Client: How does a small helical binder grip a site where greasy side chains sit among acidic and basic ones? The target is a UbiD family decarboxylase from Synergistaceae bacterium, possibly just one domain of it.

Target sequence: MDLKDIKTKRLSDIEKKIFFLAWLNEKLKAVGSRALPVLVGGSAVQLYTGGNYMSVDMDIYIDDIMPAVGILEKYGFVKTGRHYFSAEYDLLAEFVSGCIPEKIREIEYKGKTVLISSPEEMIIDRLNAAKWRNIPKDLEWARVILSLKTELDMDYLYKRAKEEDIVDYLEMALRKNAEIAGSYPDIELG

Starting binder: MSEELRRLIREFERLLSSNRRPDFELIREMVALWQEIERAAEEDPGAAEAVEALEEQFEAFLRRR

A model of the two together, with the target as the first chain:
């Protein structure tokens, strides 16, 4: 894969991020790294909300960041605090290594596998933000993700919601989702 | 702390206080200015605390919705 394709193919913001992850995975393999980058945080929410959740940066889980940093520096990314920025491609990446995603979803992009934190994990993440960080709009984003046509593991959601003490928020999201689901716009994955 | 570094920090703080959502045009400007700040701070041992505080603000700005 060639990073220049981001510009020549005029990729949308979320497709650019997916392309970048596929590209990074290819480069990691080429240097003998076994690390598998996983999209987490706001950009994963952006994907599951069809791009309606806006995120400028990318949080990427990787258990060994050094090969990834080396690749990004070789391709003109500059370190800016905890982020790596490409002015050429308008990509802003942060690597995280201490928080392992418990549930990961695979998607296929141009014959390559890209790893993304699951919609269940992103629902839990948004409900935590709504309840514990007092960001009420994130309850609405959890509702949007809950409205996806993809099958969700409800037993997993309740287990995690119990662990995070957010079952009350999960039930609020589910009740309102049931009333509004028929009036929401269709949301496409990928 | 040198006068050049103080000027650069004030300009960076002005961009941080804009109340605008970050977009890549603004981020490009801020990263260029940040690189100037880092270079100036290398020659100024008294600047470390101020630069660390500014970096935290920059990180918060980059996460702004």
């Amino acid at each position: 894969m060639d990073l220049k394709d981001i510009k020549t193919k005029r990729l949308s913001d979320i497709e650019k991020k997916i392309f970048f992850l596929a590209w990074l995975n290819e480069k990691l393999k080429a240097v003998g790294s076994r690390a598998l980058p996983v999209l987490v945080g706001g950009s994963a929410v952006q994907l599951y909300t069809g791009g309606n959740y806006m995120s400028v940066d990318m949080d990427i889980y990787i258990d060994d960041i050094m090969p990834a940093v080396g690749i990004l520096e070789k391709y003109g990314f500059v370190k800016t605090g905890r982020h790596y920025f490409s002015a050429e491609y308008d990509l802003l990446a942060e690597f995280v290594s201490g928080c392992i995603p418990e549930k990961i979803r695979e998607i296929e992009y141009k014959g390559k596998t890209v790893l993304i934190s699951s919609p269940e994990e992103m629902i839990i993440d948004r409900l935590n933000a709504a309840k514990w960080r007092n960001i009420p709009k994130d309850l609405e984003w959890a509702r949007v993700i809950l409205s996806l046509k993809t099958e969700l593991d409800m037993d997993y959601l309740y287990k995690r919601a119990k662990e995070e003490d957010i079952v009350d928020y999960l039930e609020m999201a589910l009740r309102k989702n049931a009333e509004i689901a028929g009036s929401y716009p269709d949301i496409e994955l990928g | 702390m040198s006068e050049e570094l103080r000027r650069l920090i004030r300009e960076f703080e002005r961009l941080l206080s804009s109340n605008r959502r970050p977009d890549f045009e603004l981020i490009r400007e801020m990263v260029a200015l940040w690189q100037e700040i880092e270079r100036a701070a290398e020659e100024d041992p008294g600047a470390a605390e101020a630069v660390e505080a500014l970096e935290e603000q920059f990180e918060a700005f980059l996460r702004r919705r």

Consultant: It has to cover the nonpolar surface while giving nearby charges suitable partners. The binder presents its second and third helices to the target's strands and loops. All structures and shifts in binding discussed here are computed, not measured. Each step alters the template, meaning the best binder so far.

Client: The first step is E59D/R63K, both in helix 3. The binder's Glu59 engages target Arg82 and His83 but lies near Glu94. Its Arg63 pairs with Glu94 but lies near Arg82.

Consultant: Predicted affinity rises, and this becomes the template. The binder's Asp59 keeps the Arg82 salt bridge and His83 hydrogen bond, while Lys63 pairs with target Asp57, Asp59 and Glu94. Less crowding of like charges may explain the gain.

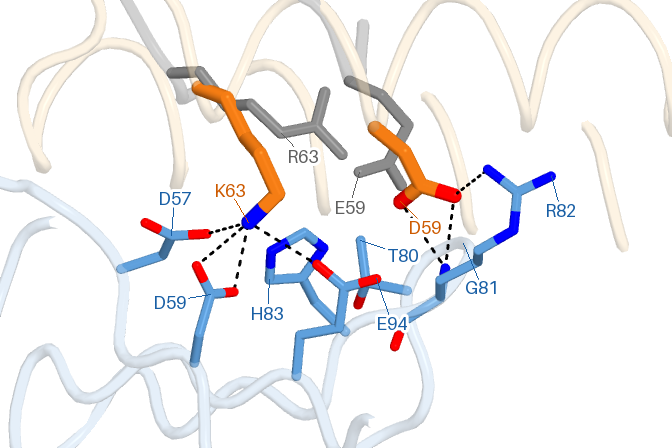
E59D/R63K near target Asp57, Asp59, Arg82, His83 and Glu94, with old side chains gray, new ones orange and target residues blue. In every panel, a dashed line is a polar contact in that particular model; a bond that most other predictions lack is treated as absent in the text.

Client: What about R21I/K63R? Loop residue Arg21 has no lasting contact, and Lys63 holds those target acids.

Consultant: Predicted binding stays level, so the template stands. Ile21 makes no contact either. Arg63 keeps only the Glu94 salt bridge and again sits near target Arg82, so lysine's extra pairings seem dispensable.

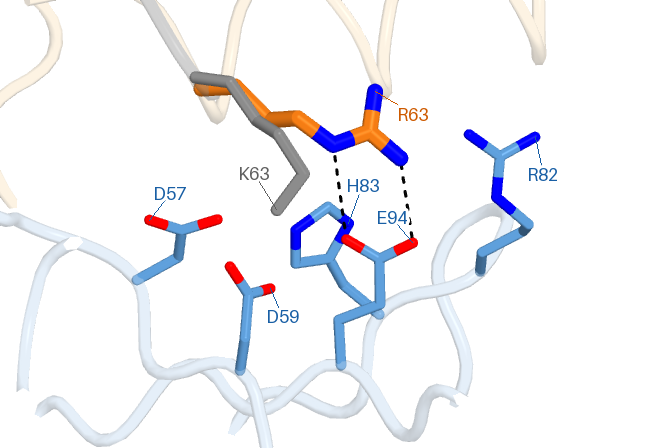
K63R beside target Asp57, Asp59, Arg82 and Glu94.

Client: And P22I/F58T? The binder's Pro22 rests on target Val56, and its Phe58 on Thr80.

Consultant: The predicted effect is neutral, and neither is kept. Ile22 still reaches Val56. Thr58 loses Thr80, and the binder's Leu62 slips from His83 and Leu92. The contacts don't explain why this costs nothing.

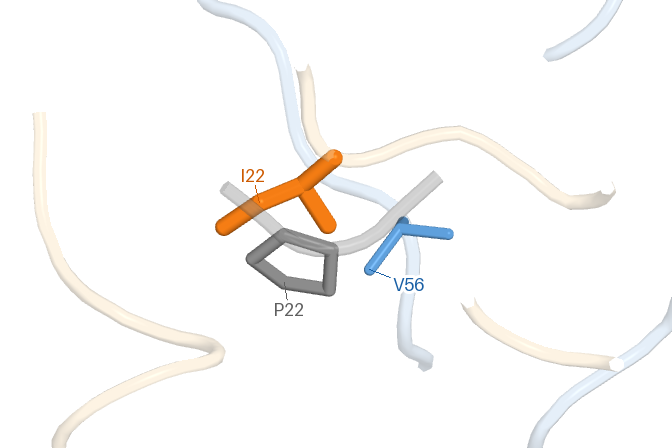
P22I next to target Val56.

Client: Next is E55Q/F58Q. In helix 3, Glu55 lies against target Gly81, and Phe58 against Thr80.

Consultant: The modelled interaction gets weaker, so both are dropped. Gln55 touches Gly81 and Arg82, and Gln58 hydrogen-bonds to the Thr80 backbone, but the binder's Asp59 no longer nestles against Arg82. Removing an acid and an aromatic ring together may cost more than the new bond returns.

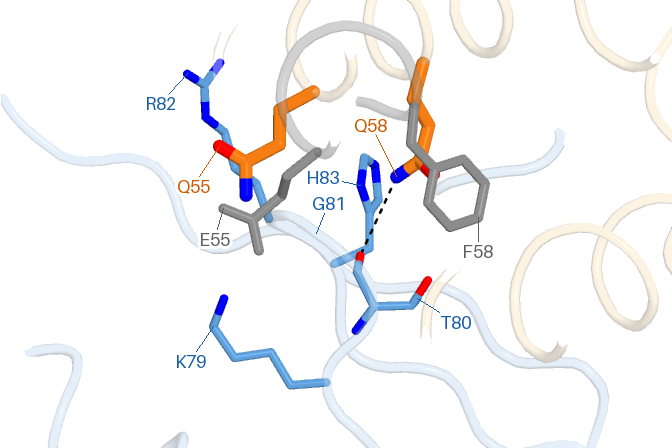
E55Q/F58Q with target Lys79, Thr80, Gly81, Arg82 and His83.

Client: How about P22A/F24M/E55V? Pro22 meets target Val56, Phe24 covers Val56, Phe85 and Asp90, and Glu55 meets Gly81.

Consultant: Predicted affinity hardly moves, and the template stays. Ala22 only grazes Val56, Met24 retains just Asp90, and Val55 leans on Arg82. Evidently the acid at binder position 55 is not essential.

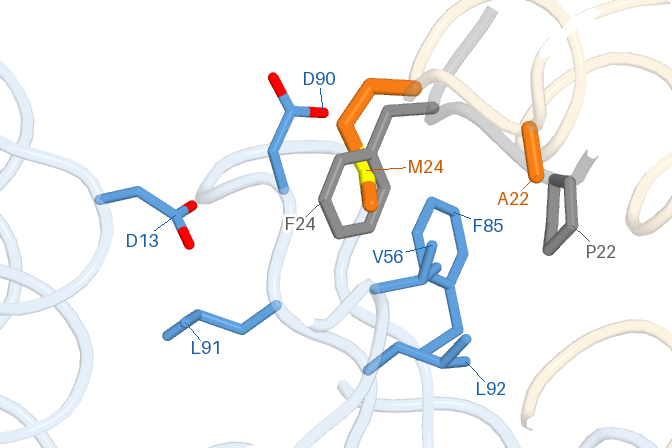
F24M and P22A near target Val56, Phe85 and Asp90.

Client: Then V31S/R65Q. Val31, in helix 2, sits on target Thr80 and Phe85. The terminal Arg65 hydrogen-bonds to Tyr53 and pairs with Asp138, close to the target's Arg126.

Consultant: That is a predicted gain, and both enter the template. Ser31 keeps valine's contacts and adds a hydrogen bond to Thr80. Gln65 lies against Tyr53 and bonds to the Met54 backbone, while the binder's Gln35 finds the Lys79 backbone. The new bonds or relief from Arg126 could be responsible.

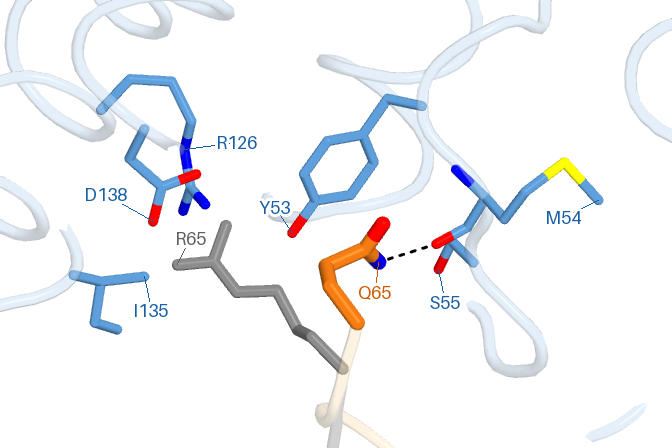
R65Q among target Tyr53, Met54, Arg126 and Asp138.

Client: What does F24M/E56D do? Phe24 covers target Val56, Phe85 and Asp90, and the binder's Glu56 just brushes Arg82.

Consultant: There is no clear predicted shift, so neither is adopted. Asp56 forms a salt bridge with Arg82, but Met24 misses Phe85 and Gln65 loses its bond to target Met54. These effects may cancel.

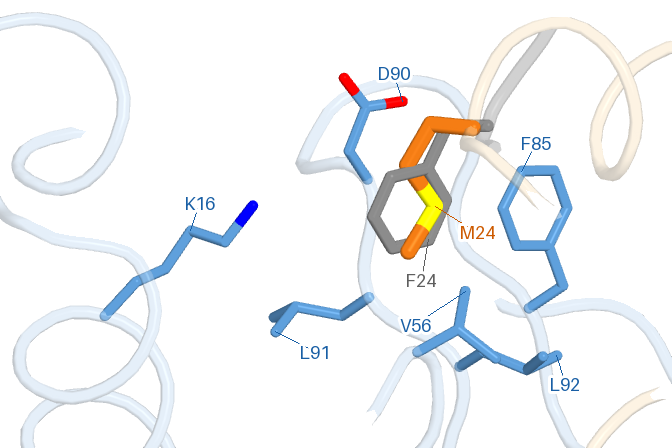
F24M with target Val56, Phe85, Asp90 and Leu92.

Client: And D44Q/V51I/E56D? Asp44, in a loop, and Val51, in helix 3, lack steady contacts. Glu56 skims target Arg82.

Consultant: The set is computed to be favorable and becomes the template. Asp56 pairs with Arg82, while Gln44 and Ile51 stay off the target. Gln35 reaches target Val78 and Leu62 reaches Asp57, though Lys63 gives up Glu94. The new salt bridge is a plausible cause, but it never appears as a lone change.

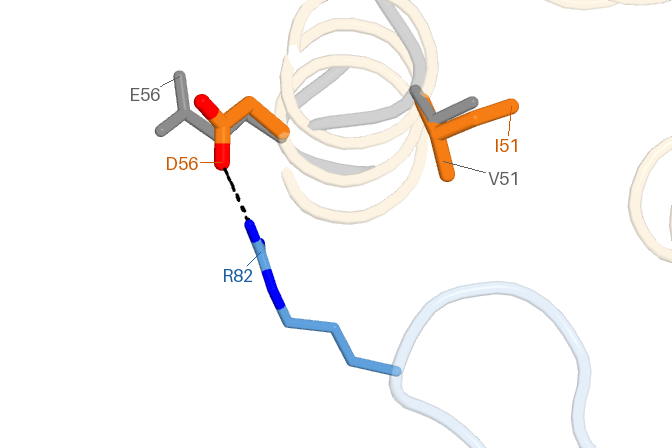
E56D and V51I, with target Arg82.

Client: What of L16M/G46S? Leu16, in helix 1, and Gly46, in helix 3, have no steady target partner.

Consultant: The modelled interaction is about as strong as before, and the template holds. Neither new residue reaches the target, which probably explains it.

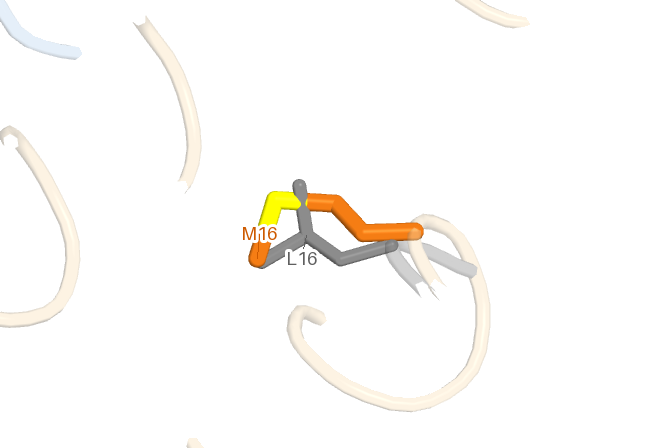
L16M, with no target residue close enough to draw.

Client: Now F24K/L62R. Phe24 spans target Val56, Phe85 and Asp90. Leu62 lies among Val56, Asp57, His83 and Leu92.

Consultant: Predicted affinity falls sharply, and both are discarded. Lys24 pairs with target Asp13 but approaches Lys16 and leaves Val56 and Phe85. Arg62 pairs with Asp57 and hydrogen-bonds to His83. Meanwhile, the binder's Ile27 loses Phe85 and its Ser31 loses Thr80. Charges probably suit this greasy patch poorly, even with partners available.

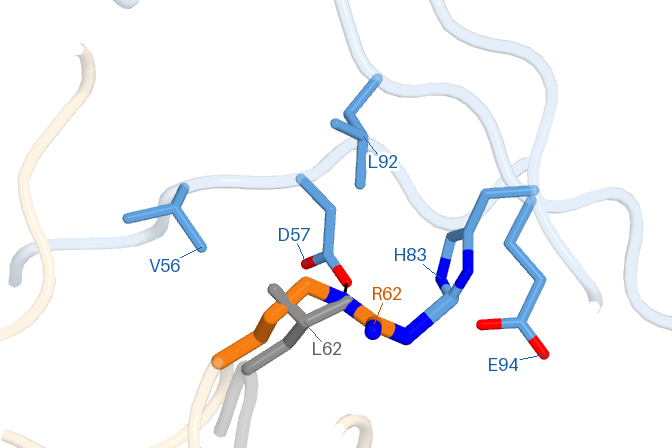
L62R amid target Val56, Asp57, His83, Leu92 and Glu94.

Client: How does P22I/I27H fare? Pro22 touches target Val56, and Ile27, in helix 2, touches Phe85 and Leu92.

Consultant: It brings a large predicted loss and is not kept. Both new residues contact Phe85, but His27 misses Leu92. The binder's Phe24 comes off Val56 and Phe85, and its Arg28 off Phe85. Since Ile22 was tolerated earlier, the likelier cause is a polar ring disturbing the nonpolar cluster.

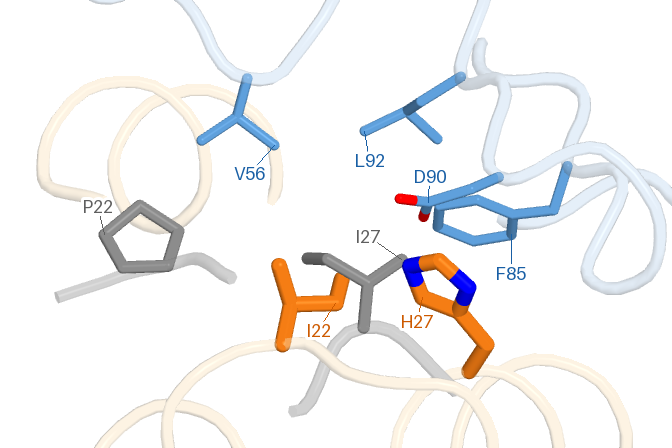
I27H and P22I by target Val56, Phe85, Asp90 and Leu92.

Client: And P22A/F58L, where Pro22 contacts target Val56 and Phe58 contacts Thr80?

Consultant: The pair is computed to be neutral, leaving the template unchanged. Ala22 scarcely reaches Val56, while Leu58 still covers Thr80, suggesting that an aromatic ring is optional there.

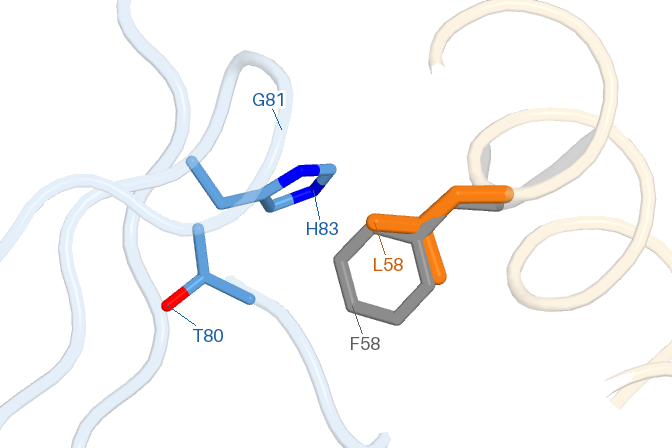
F58L near target Thr80, Gly81 and His83.

Client: What about M30L/E36R in helix 2? Met30 grazes target Thr80, and Glu36 has no regular partner.

Consultant: Predicted binding is essentially unchanged, so neither carries forward. Leu30 also only grazes Thr80, and Arg36 finds no partner. Both seem too peripheral to matter much.

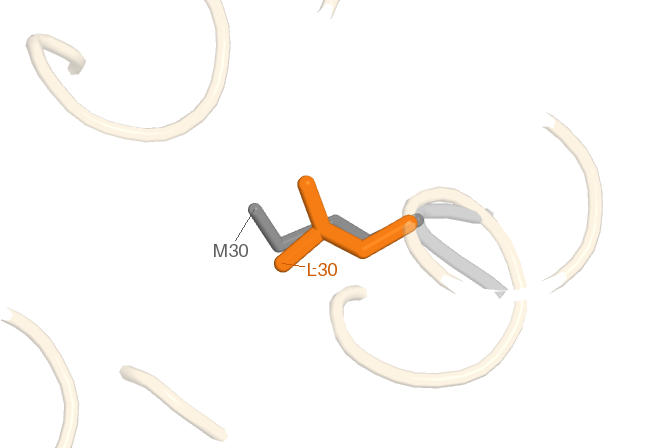
M30L, with no target residue near enough to show.

Client: Then S18T/D23T/A40V? The binder's loop residues Ser18 and Asp23, and Ala40 in helix 2, make no sustained contact.

Consultant: No predicted gain or loss emerges, and the template remains. The replacements stay clear of the target too, and the minor contact shifts elsewhere appear to balance.

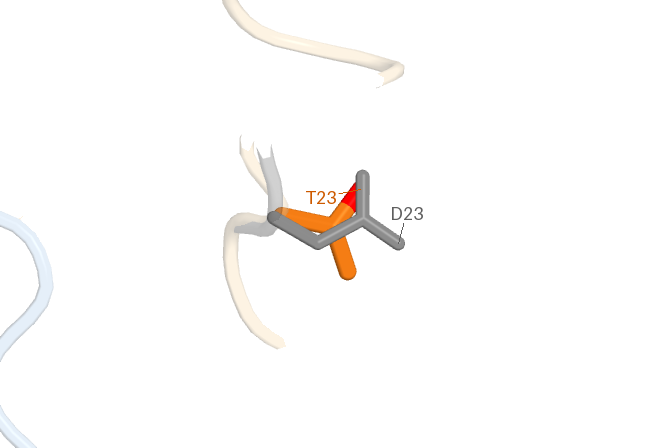
D23T, with no target residue within drawing range.

Client: And S31H/Q65I? Ser31 bonds to target Thr80 and touches Phe85. Gln65 rests on Tyr53 and bonds to the Met54 backbone.

Consultant: The predicted effect is strongly negative, so both are rejected. His31 keeps serine's contacts and adds Val78, but Ile65 loses Tyr53 and the backbone bond. The binder's Ile27 also leaves Leu92, and its Glu55 leaves Arg82. Histidine's bulk may shift the helices, or the lost terminal grip may matter more.

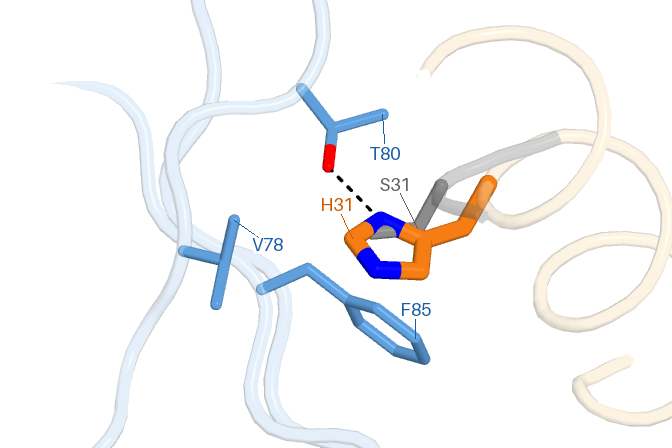
S31H against target Val78, Thr80 and Phe85.

Client: Which design comes out best overall?

Consultant: The one carrying V31S/D44Q/V51I/E56D/E59D/R63K/R65Q. Its predicted affinity is far above the starting binder's, and its interface is modelled with confidence.

Final binder: MSEELRRLIREFERLLSSNRRPDFELIREMSALWQEIERAAEEQPGAAEAIEALEDQFDAFLKRQ

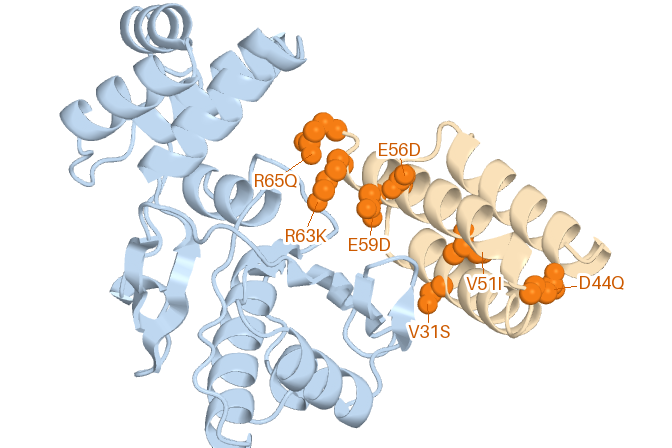
The whole final complex, with the target pale blue, the binder pale orange and side chains that differ from the start as orange spheres.

Client: So what does this target want from a binder?

Consultant: The predictions favor nonpolar side chains at binder positions 24, 27 and 62, covering target Val56, Phe85 and Leu92, with Arg28 pairing with target Asp90 alongside. They favor a small hydrogen-bonding residue at 31, facing Thr80, and glutamine at 65, by Tyr53 and Met54. Helix 3 does best with aspartates at 56 and 59 for target Arg82, and a basic residue at 63 for the neighboring acids. Binder positions 22 and 58 are more forgiving.

The predictions argue against charges or polar rings in the nonpolar cluster, against glutamines at both 55 and 58, and against bulk at 31 combined with a greasy residue at 65. Because the changes come in groups, these preferences for individual positions remain inferences.